The binder covers a mostly helical surface of an HCP-like protein from leotiomyceta, where leucines and aromatic side chains form a nonpolar patch bordered by acidic residues. The binder is a 71-residue miniprotein that meets this surface with three helices.

Target sequence: MFAWLADPKGANNPLSQVLYGLALRHGWGCEPDVERGVTYLTAAASNAATVEQLALQAGLKKGGAYKGELVLAIFELGNSFRHGWGTAKDPVAAKQYYETAANLGDTDAMNEAAWCYVEGFGCKKDKAEMQSLVT

Starting binder: QKKSEREKEIYKLLKKYAERIAETADEETIRILEELAKEHPAFAEFFQQFIKLLKEEMKEKRLKKKKLKKQ

The predicted pose of the binder on its target:
């Protein structure tokens, strides 16, 4: 039962949220639930991004306390919109999520964003943009 | 039935997830996950499998850091 991941001690932790969201998507230890899965992935991305923004505003140079969780949640949200897992299919959103994760340094996202430009998925076909992503 | 292929896909996904989290993970991350596994026994197998993979990825990244530091 995943209700314990939602309790106050772990409820807003991006690590717990991303893992719970992925467990719901794939049915690991639970019945699969892609709609709840995308909700937790969204919360993880939002909470990780908020922690990053607050650290930058406070002048902290050690950013990225939840960068891995942020990148994972953003990349997997791209997959959610690409395949319609818990959402309506949205190629434009999927491509934008892949580019965001790529800008954060995720190499799988670089390849997926490049694939979007090759196939015209959520964007106009653009071999020059594809080349800039596969450095 | 697709049980064996599903298990292979789960492992592959968990390894990919661990690789991403290992970018910023430290020993505090491991302690938090181990505490979550103890407090949530229904997920113990899932958490322990993920912790194992995360530790492996952190060890690999630590070795790469040592190599770079020697310059």
């Amino acid at each position: 039962m995943f209700a314990w991941l939602a309790d106050p001690k772990g409820a807003n932790n991006p690590l717990s949220q991303v893992l719970y969201g992925l467990a719901l998507r794939h049915g690991w230890g639970c019945e699969p639930d892609v709609e709840r899965g995308v909700t937790y992935l969204t919360a993880a991305a939002s909470n990780a991004a908020t922690v990053e923004q607050l650290a930058l505003q406070a002048g902290l140079k050690k950013g990225g306390a939840y960068k891995g969780e942020l990148v994972l949640a953003i990349f997997e949200l791209g997959n959610s919109f690409r395949h319609g897992w818990g959402t309506a299919k949205d190629p434009v959103a999927a491509k934008q999520y892949y580019e965001t994760a790529a800008n954060l340094g995720d190499t799988d996202a670089m390849n997926e964003a490049a694939w979007c430009y090759v196939e015209g998925f959520g964007c106009k076909k653009d071999k020059a943009e594809m080349q800039s992503l596969v450095t | 039935q697709k049980k064996s292929e599903r298990e292979k896909e789960i492992y592959k996904l968990l390894k990919k997830y661990a690789e991403r989290i290992a970018e910023t993970a430290d020993e505090e991350t491991i302690r938090i996950l181990e505490e979550l596994a103890k407090e949530h026994p229904a997920f113990a197998e899932f958490f322990q499998q993920f912790i194992k993979l995360l530790k492996e990825e952190m060890k690999e990244k630590r070795l790469k850091k040592k190599k770079l530091k020697k310059q």

All structures and binding outcomes described here are computed predictions rather than experimental measurements. Each variant makes changes to the binder and is compared with the current lead, initially the starting design.

## Variant 1

Y17V+L36P ranks about the same as the start. In helix 1, binder Y17 lies against target L22, W28, L72 and E76 and hydrogen-bonds to H26, while L36 in helix 2 grazes target S16. Losing an aromatic ring and putting proline in a helix would usually be costly, but the variant has no reliable pose, so the tie is unexplained. Neither change is kept.

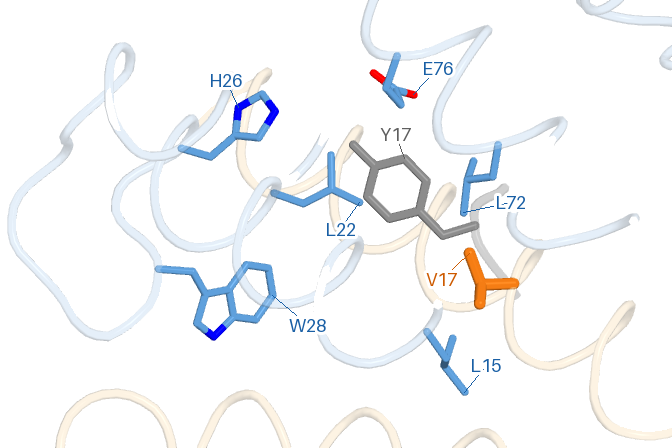
Y17V is shown with target L22, H26, W28 and L72, the old side chain in gray, the new in orange and target residues in blue. Only one of the repeated predictions is pictured each time, with dashes for its possible hydrogen bonds; only those that persist from model to model count as bonds in the text.

## Variant 2

L13A+P41V leaves predicted binding essentially unchanged and is not adopted. Binder L13 touches target H26 and W28, whereas alanine reaches only W28. Position 41 in helix 3 has no lasting contact either way. Leucine's full bulk appears dispensable at position 13.

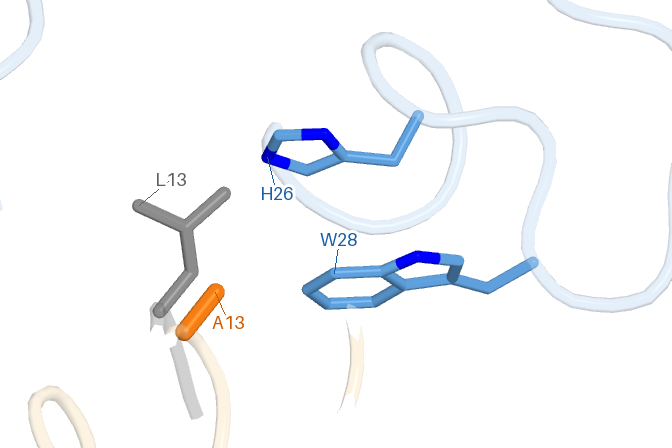
L13A is shown beside target H26 and W28.

## Variant 3

The predicted effect of I10V+R20M is negative. Binder I10 rests on target W28, and R20 lies along target L72 and F75 while forming salt bridges with D106 and D108. Methionine cannot pair with these acids, a plausible cost, although the variant's placement is uncertain and I10V may contribute.

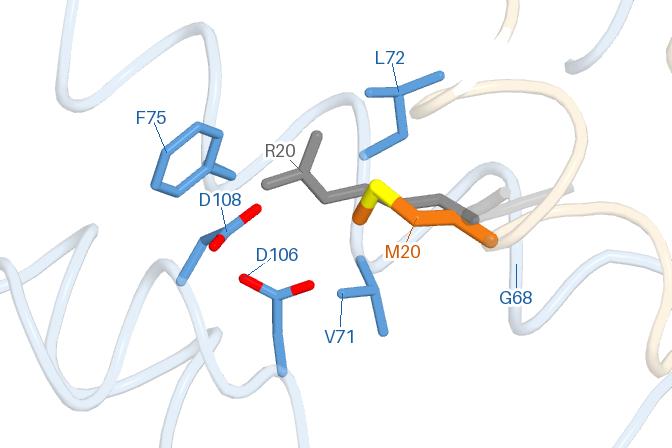
R20M is shown with target L72, F75, D106 and D108.

## Variant 4

I21L+P41R ranks worse. Binder I21, in helix 1, contacts target L15, E69 and L72, while P41 has no steady partner. Leucine is just as nonpolar as isoleucine but branches differently. Without a dependable model of the complex, neither change can be singled out.

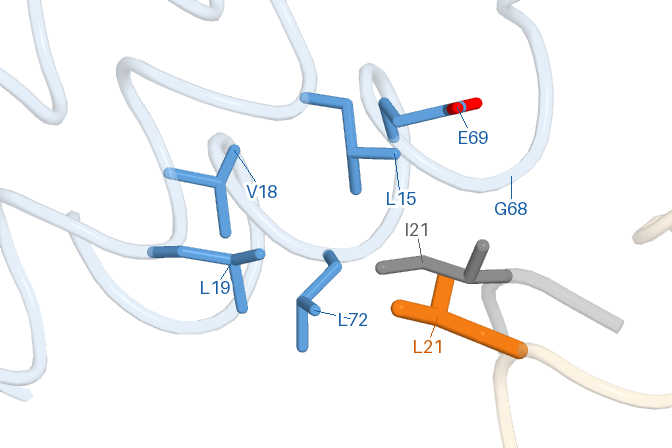
I21L is shown among target L15, E69 and L72.

## Variant 5

Y17K+E39K is disfavored by the calculation. Binder E39, in helix 2, has no stable target contact, but Y17 occupies a largely nonpolar site. Since valine was tolerated there, burying a charge may matter more than losing the ring. No trustworthy pose is available to check this.

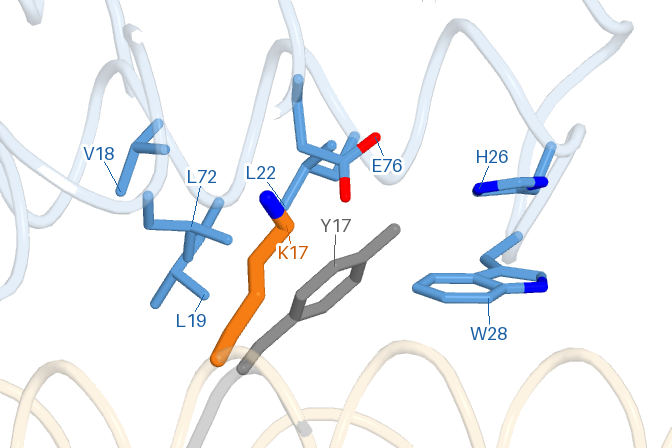
Y17K, laid onto the earlier design's pose, is shown with target L22, H26, W28 and L72.

## Variant 6

With L13F+F43W, predicted binding is weaker. Binder L13 adjoins target H26 and W28, and F43 in helix 3 just reaches target G29. Both replacements are larger and might crowd this region, though the variant cannot be placed with confidence.

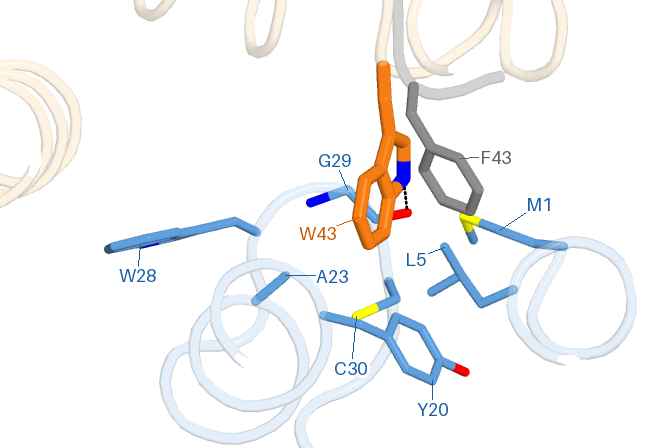
F43W is shown near target Y20, A23, W28 and G29.

## Variant 7

T29H+I32T+A42K ranks better and becomes the current lead. In helix 2, binder T29 only brushed target L15. Histidine contacts L15, A65 and Y66 and hydrogen-bonds to E69, suiting a site where nonpolar and acidic groups meet. Binder T32 also gains contact with L15, while position 42 still has no steady partner. Better anchoring of helix 2 is a likely explanation, but no single change is isolated.

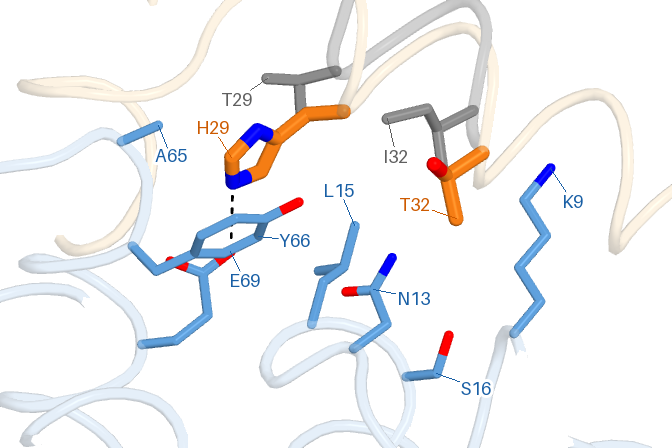
T29H+I32T is shown with target L15, A65, Y66 and E69.

## Variant 8

T24M+H29M is predicted to diminish binding sharply. In the current lead, the binder's loop residue T24 hydrogen-bonds to the backbone of target A65 and G68, and H29 bonds to target E69. Methionine side chains cannot donate such bonds, which may explain the loss, although the new pose is unresolved.

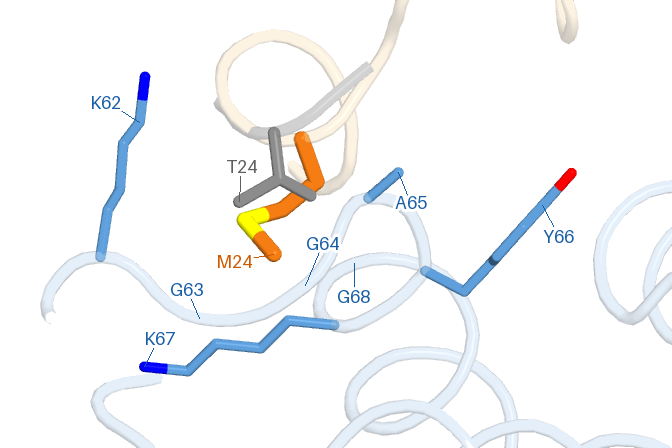
T24M, laid onto the earlier design's pose, is shown beside target G64, A65 and G68.

## Variant 9

The calculation favors L13Q+I21L, making it the current lead. Where leucine offered only packing, binder Q13 hydrogen-bonds to target H26 and W28, whose rings both contain nitrogen. Binder L21 touches target G68 and E69, where isoleucine touched E69 and L72. Elsewhere, binder Y17 gains packing and H29 loses some. Because I21L also appeared in a disfavored variant, glutamine is the likelier contributor, though the backgrounds differ.

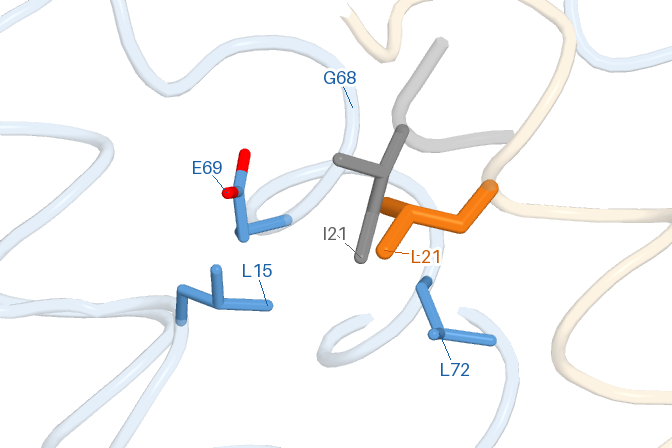
I21L is shown with target L15, G68, E69 and L72.

## Variant 10

K16F+F43M is predicted to boost binding, and both changes join the current lead. Binder F43 had been touching target Y20 and G29. The flexible methionine instead fits against Y20, A23 and C30, and binder H40 and F47 gain contacts with target Y20 and A23, respectively. Binder F16 only skims target F75, E76 and D108, where lysine had no steady contact. This pattern suggests a closer fit of helix 3, without excluding a role for F16.

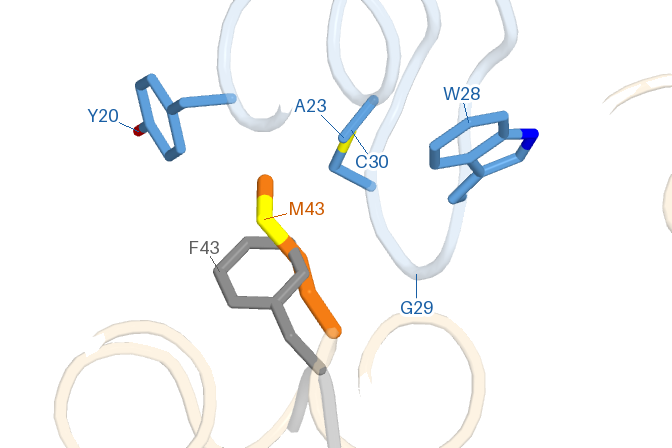
F43M is shown against target Y20, A23 and C30.

## Variant 11

Q13L+T32I+F50W ranks far worse. Binder L13 still touches target H26 and W28 but cannot hydrogen-bond to them, and binder R6 loses its bonds to the backbone of target H26 and G27. Position 32 keeps its contact with target L15, while W50 in helix 3 extends beyond target L19 to L22 and W28. The added nonpolar contact apparently fails to make up for the lost hydrogen bonds.

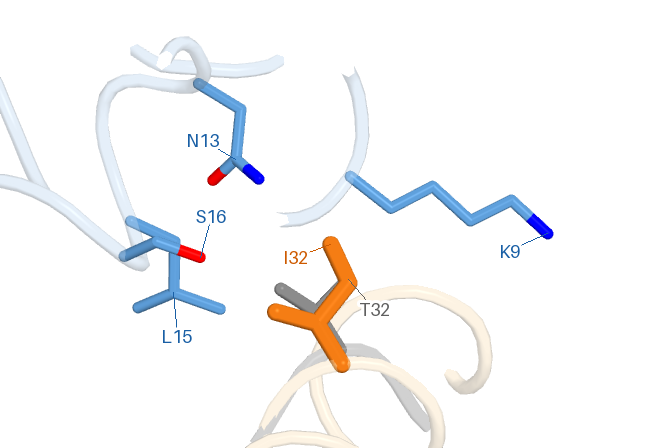
T32I is shown near target N13, L15 and S16.

## Variant 12

L14S+L33V has a negative predicted effect. Binder L14 sits against target W28, which the small, polar serine hardly reaches, and neighboring Q13 loses its hydrogen bonds. Binder V33 retains leucine's contacts with target L15 and L19, so loosening around W28 seems the more probable cause.

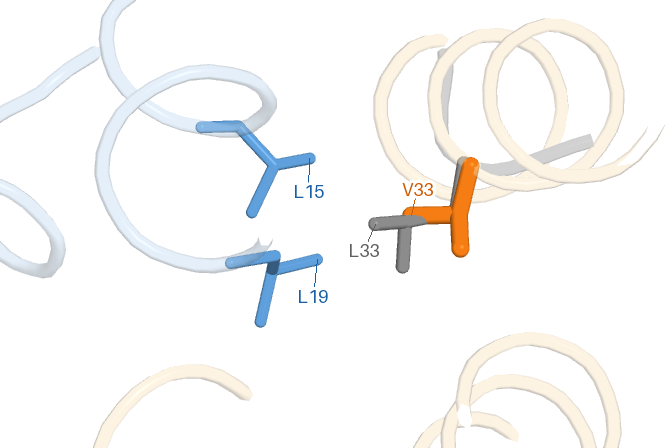
L33V is shown with target L15 and L19.

## Variant 13

E35Q+F46S makes little difference to the ranking, and the current lead stands. Binder position 35 has no persistent contact before or after. In helix 3, F46 covers target W28 and G29, and serine still touches W28, suggesting that this ring is not essential.

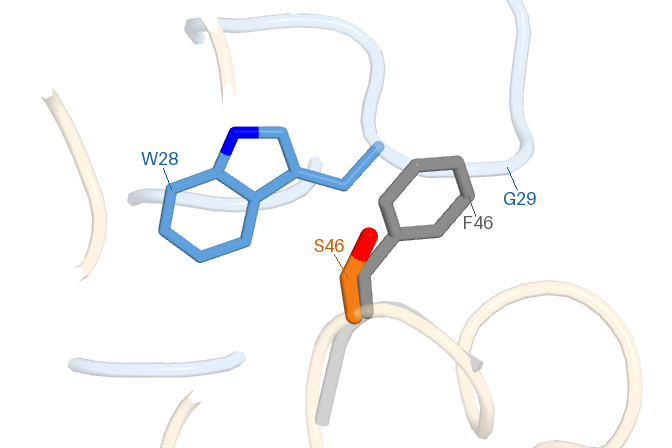
F46S is shown beside target W28 and G29.

## Variant 14

R20K+E35Q+F46S ranks level with the current lead and is not carried forward. It differs from the previous variant only by R20K, so that change appears roughly neutral. Lysine gives up contact with target F75 but still touches L72 and preserves the salt bridges to D106 and D108.

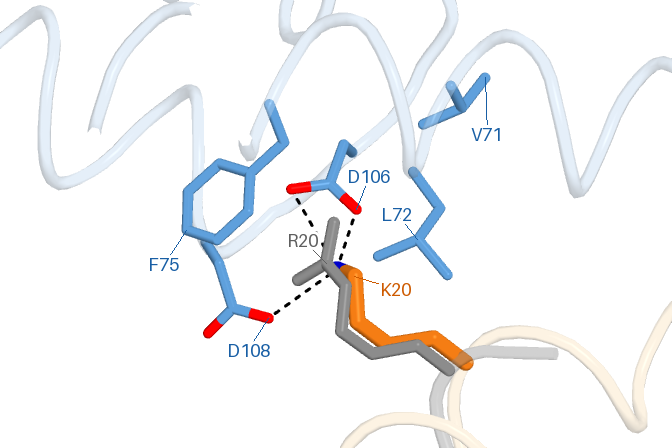
R20K is shown with target L72, F75, D106 and D108.

## Variant 15

Predicted binding is much weaker for Q13F+F16H+E39H. Phenylalanine cannot reproduce binder Q13's hydrogen bonds to target H26 and W28. The other changes replace residues with only glancing contacts, in E39's case to target K9 and G10. Position 13 is therefore a reasonable suspect, but no reliable pose supports the inference.

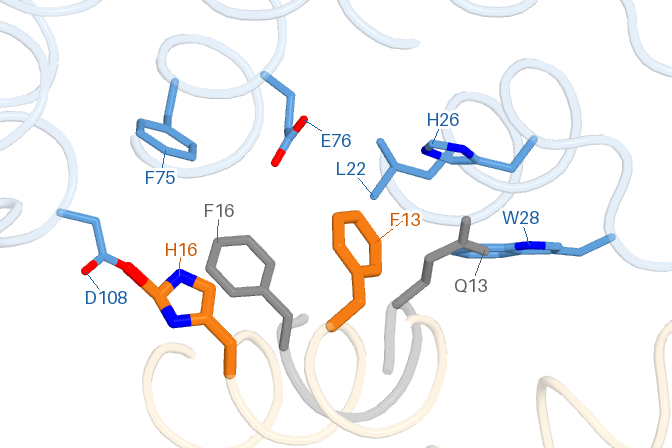
Q13F+F16H is shown with target H26, W28, F75 and E76.

## Variant 16

F16Y+R20V+E39K is strongly disfavored by the calculation. Binder positions 16 and 39 remain at the fringe of the interface. V20 keeps contact with target L72 but loses F75 and the salt bridges to D106 and D108. Together with the methionine and lysine variants, this points to a need for positive charge at position 20.

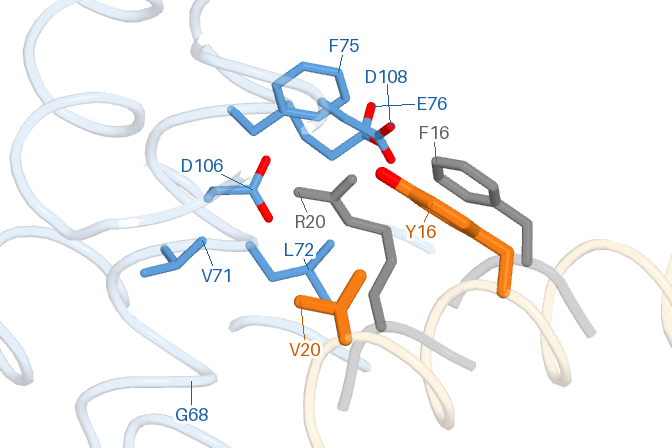
R20V+F16Y is shown with target L72, F75, D106 and D108.

## Variant 17

For E39D+F47K, the predicted effect is large and negative. Binder F47 nestles against target L19, A23 and W28. Lysine leaves this nonpolar patch for target W4, and binder H40 and M43 lose contact with target Y20. Binder D39 also lies close to target D7, so charge repulsion may compound the poorer packing.

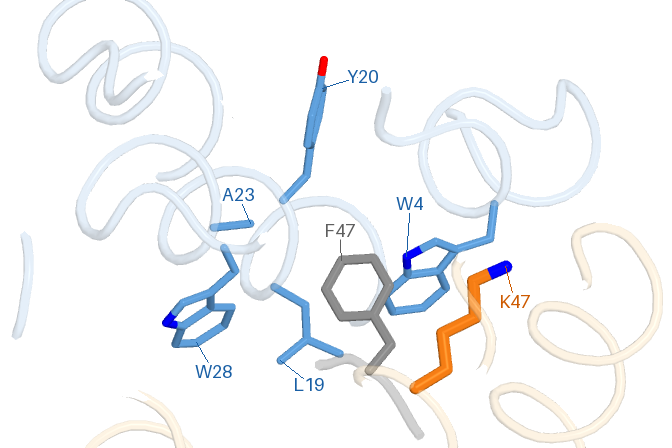
F47K is shown with target W4, L19, A23 and W28.

## Variant 18

L36E+E39Q ranks worse than the current lead. Binder E36 trades leucine's packing against target S16 for a hydrogen bond, and Q39 makes no lasting contact. Binder F47 also loses touch with target A23 and W28. The new bond probably does not repay that loss and the cost of drawing a charged group out of water.

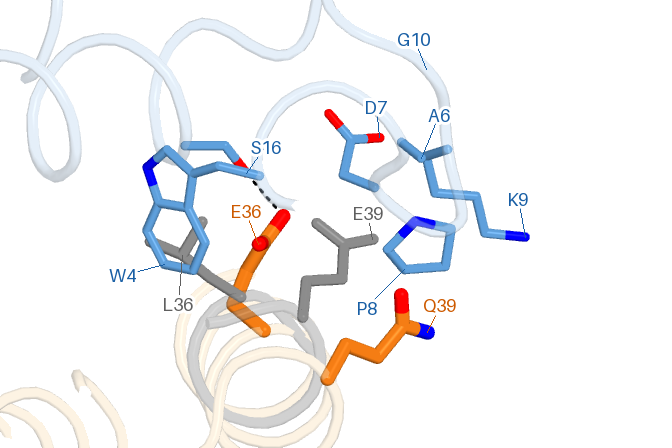
L36E+E39Q is shown near target D7, K9, G10 and S16.

## What the target wants

The best design is variant 10, which ranks far better than the start and has a confidently predicted interface. It carries L13Q+K16F+I21L+T29H+I32T+A42K+F43M.

Final binder: QKKSEREKEIYKQLKFYAERLAETADEEHIRTLEELAKEHPKMAEFFQQFIKLLKEEMKEKRLKKKKLKKQ

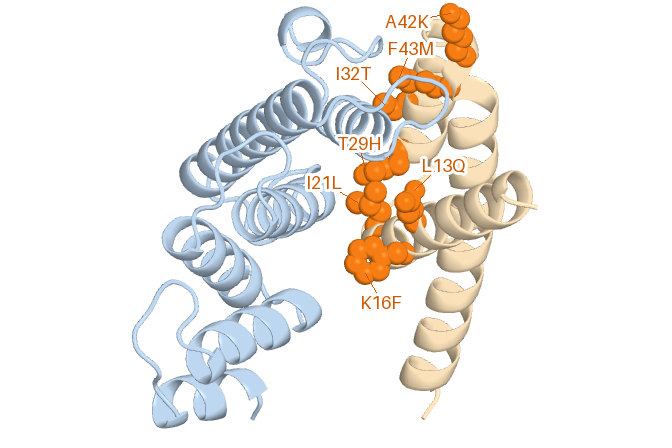
The final complex is shown with the target in pale blue, the binder in pale orange and side chains that differ from the start as orange spheres.

The predictions favor a nonpolar center with well-matched polar groups around it. In the center, binder I10, L14, Y17 and F47 surround target W28, while L33 and F50 cover target L19, L21 meets target L72, and a flexible M43 fits beside target Y20 and A23. Around these, the favored side chains are glutamine at 13 for hydrogen bonds to target H26 and W28, arginine or lysine at 20 for target D106 and D108, and histidine at 29 for target E69. Threonines at 24 and 32 lie against target G68 and L15, respectively.

Most changes were tested in groups, so individual assignments remain tentative. The ring at binder position 46 appears dispensable, but the calculations argue against charges at 17, 36 or 47, a small polar residue at 14, phenylalanine at 13, and nonpolar replacements that remove the hydrogen bonds or salt bridges at 13, 20, 24 and 29.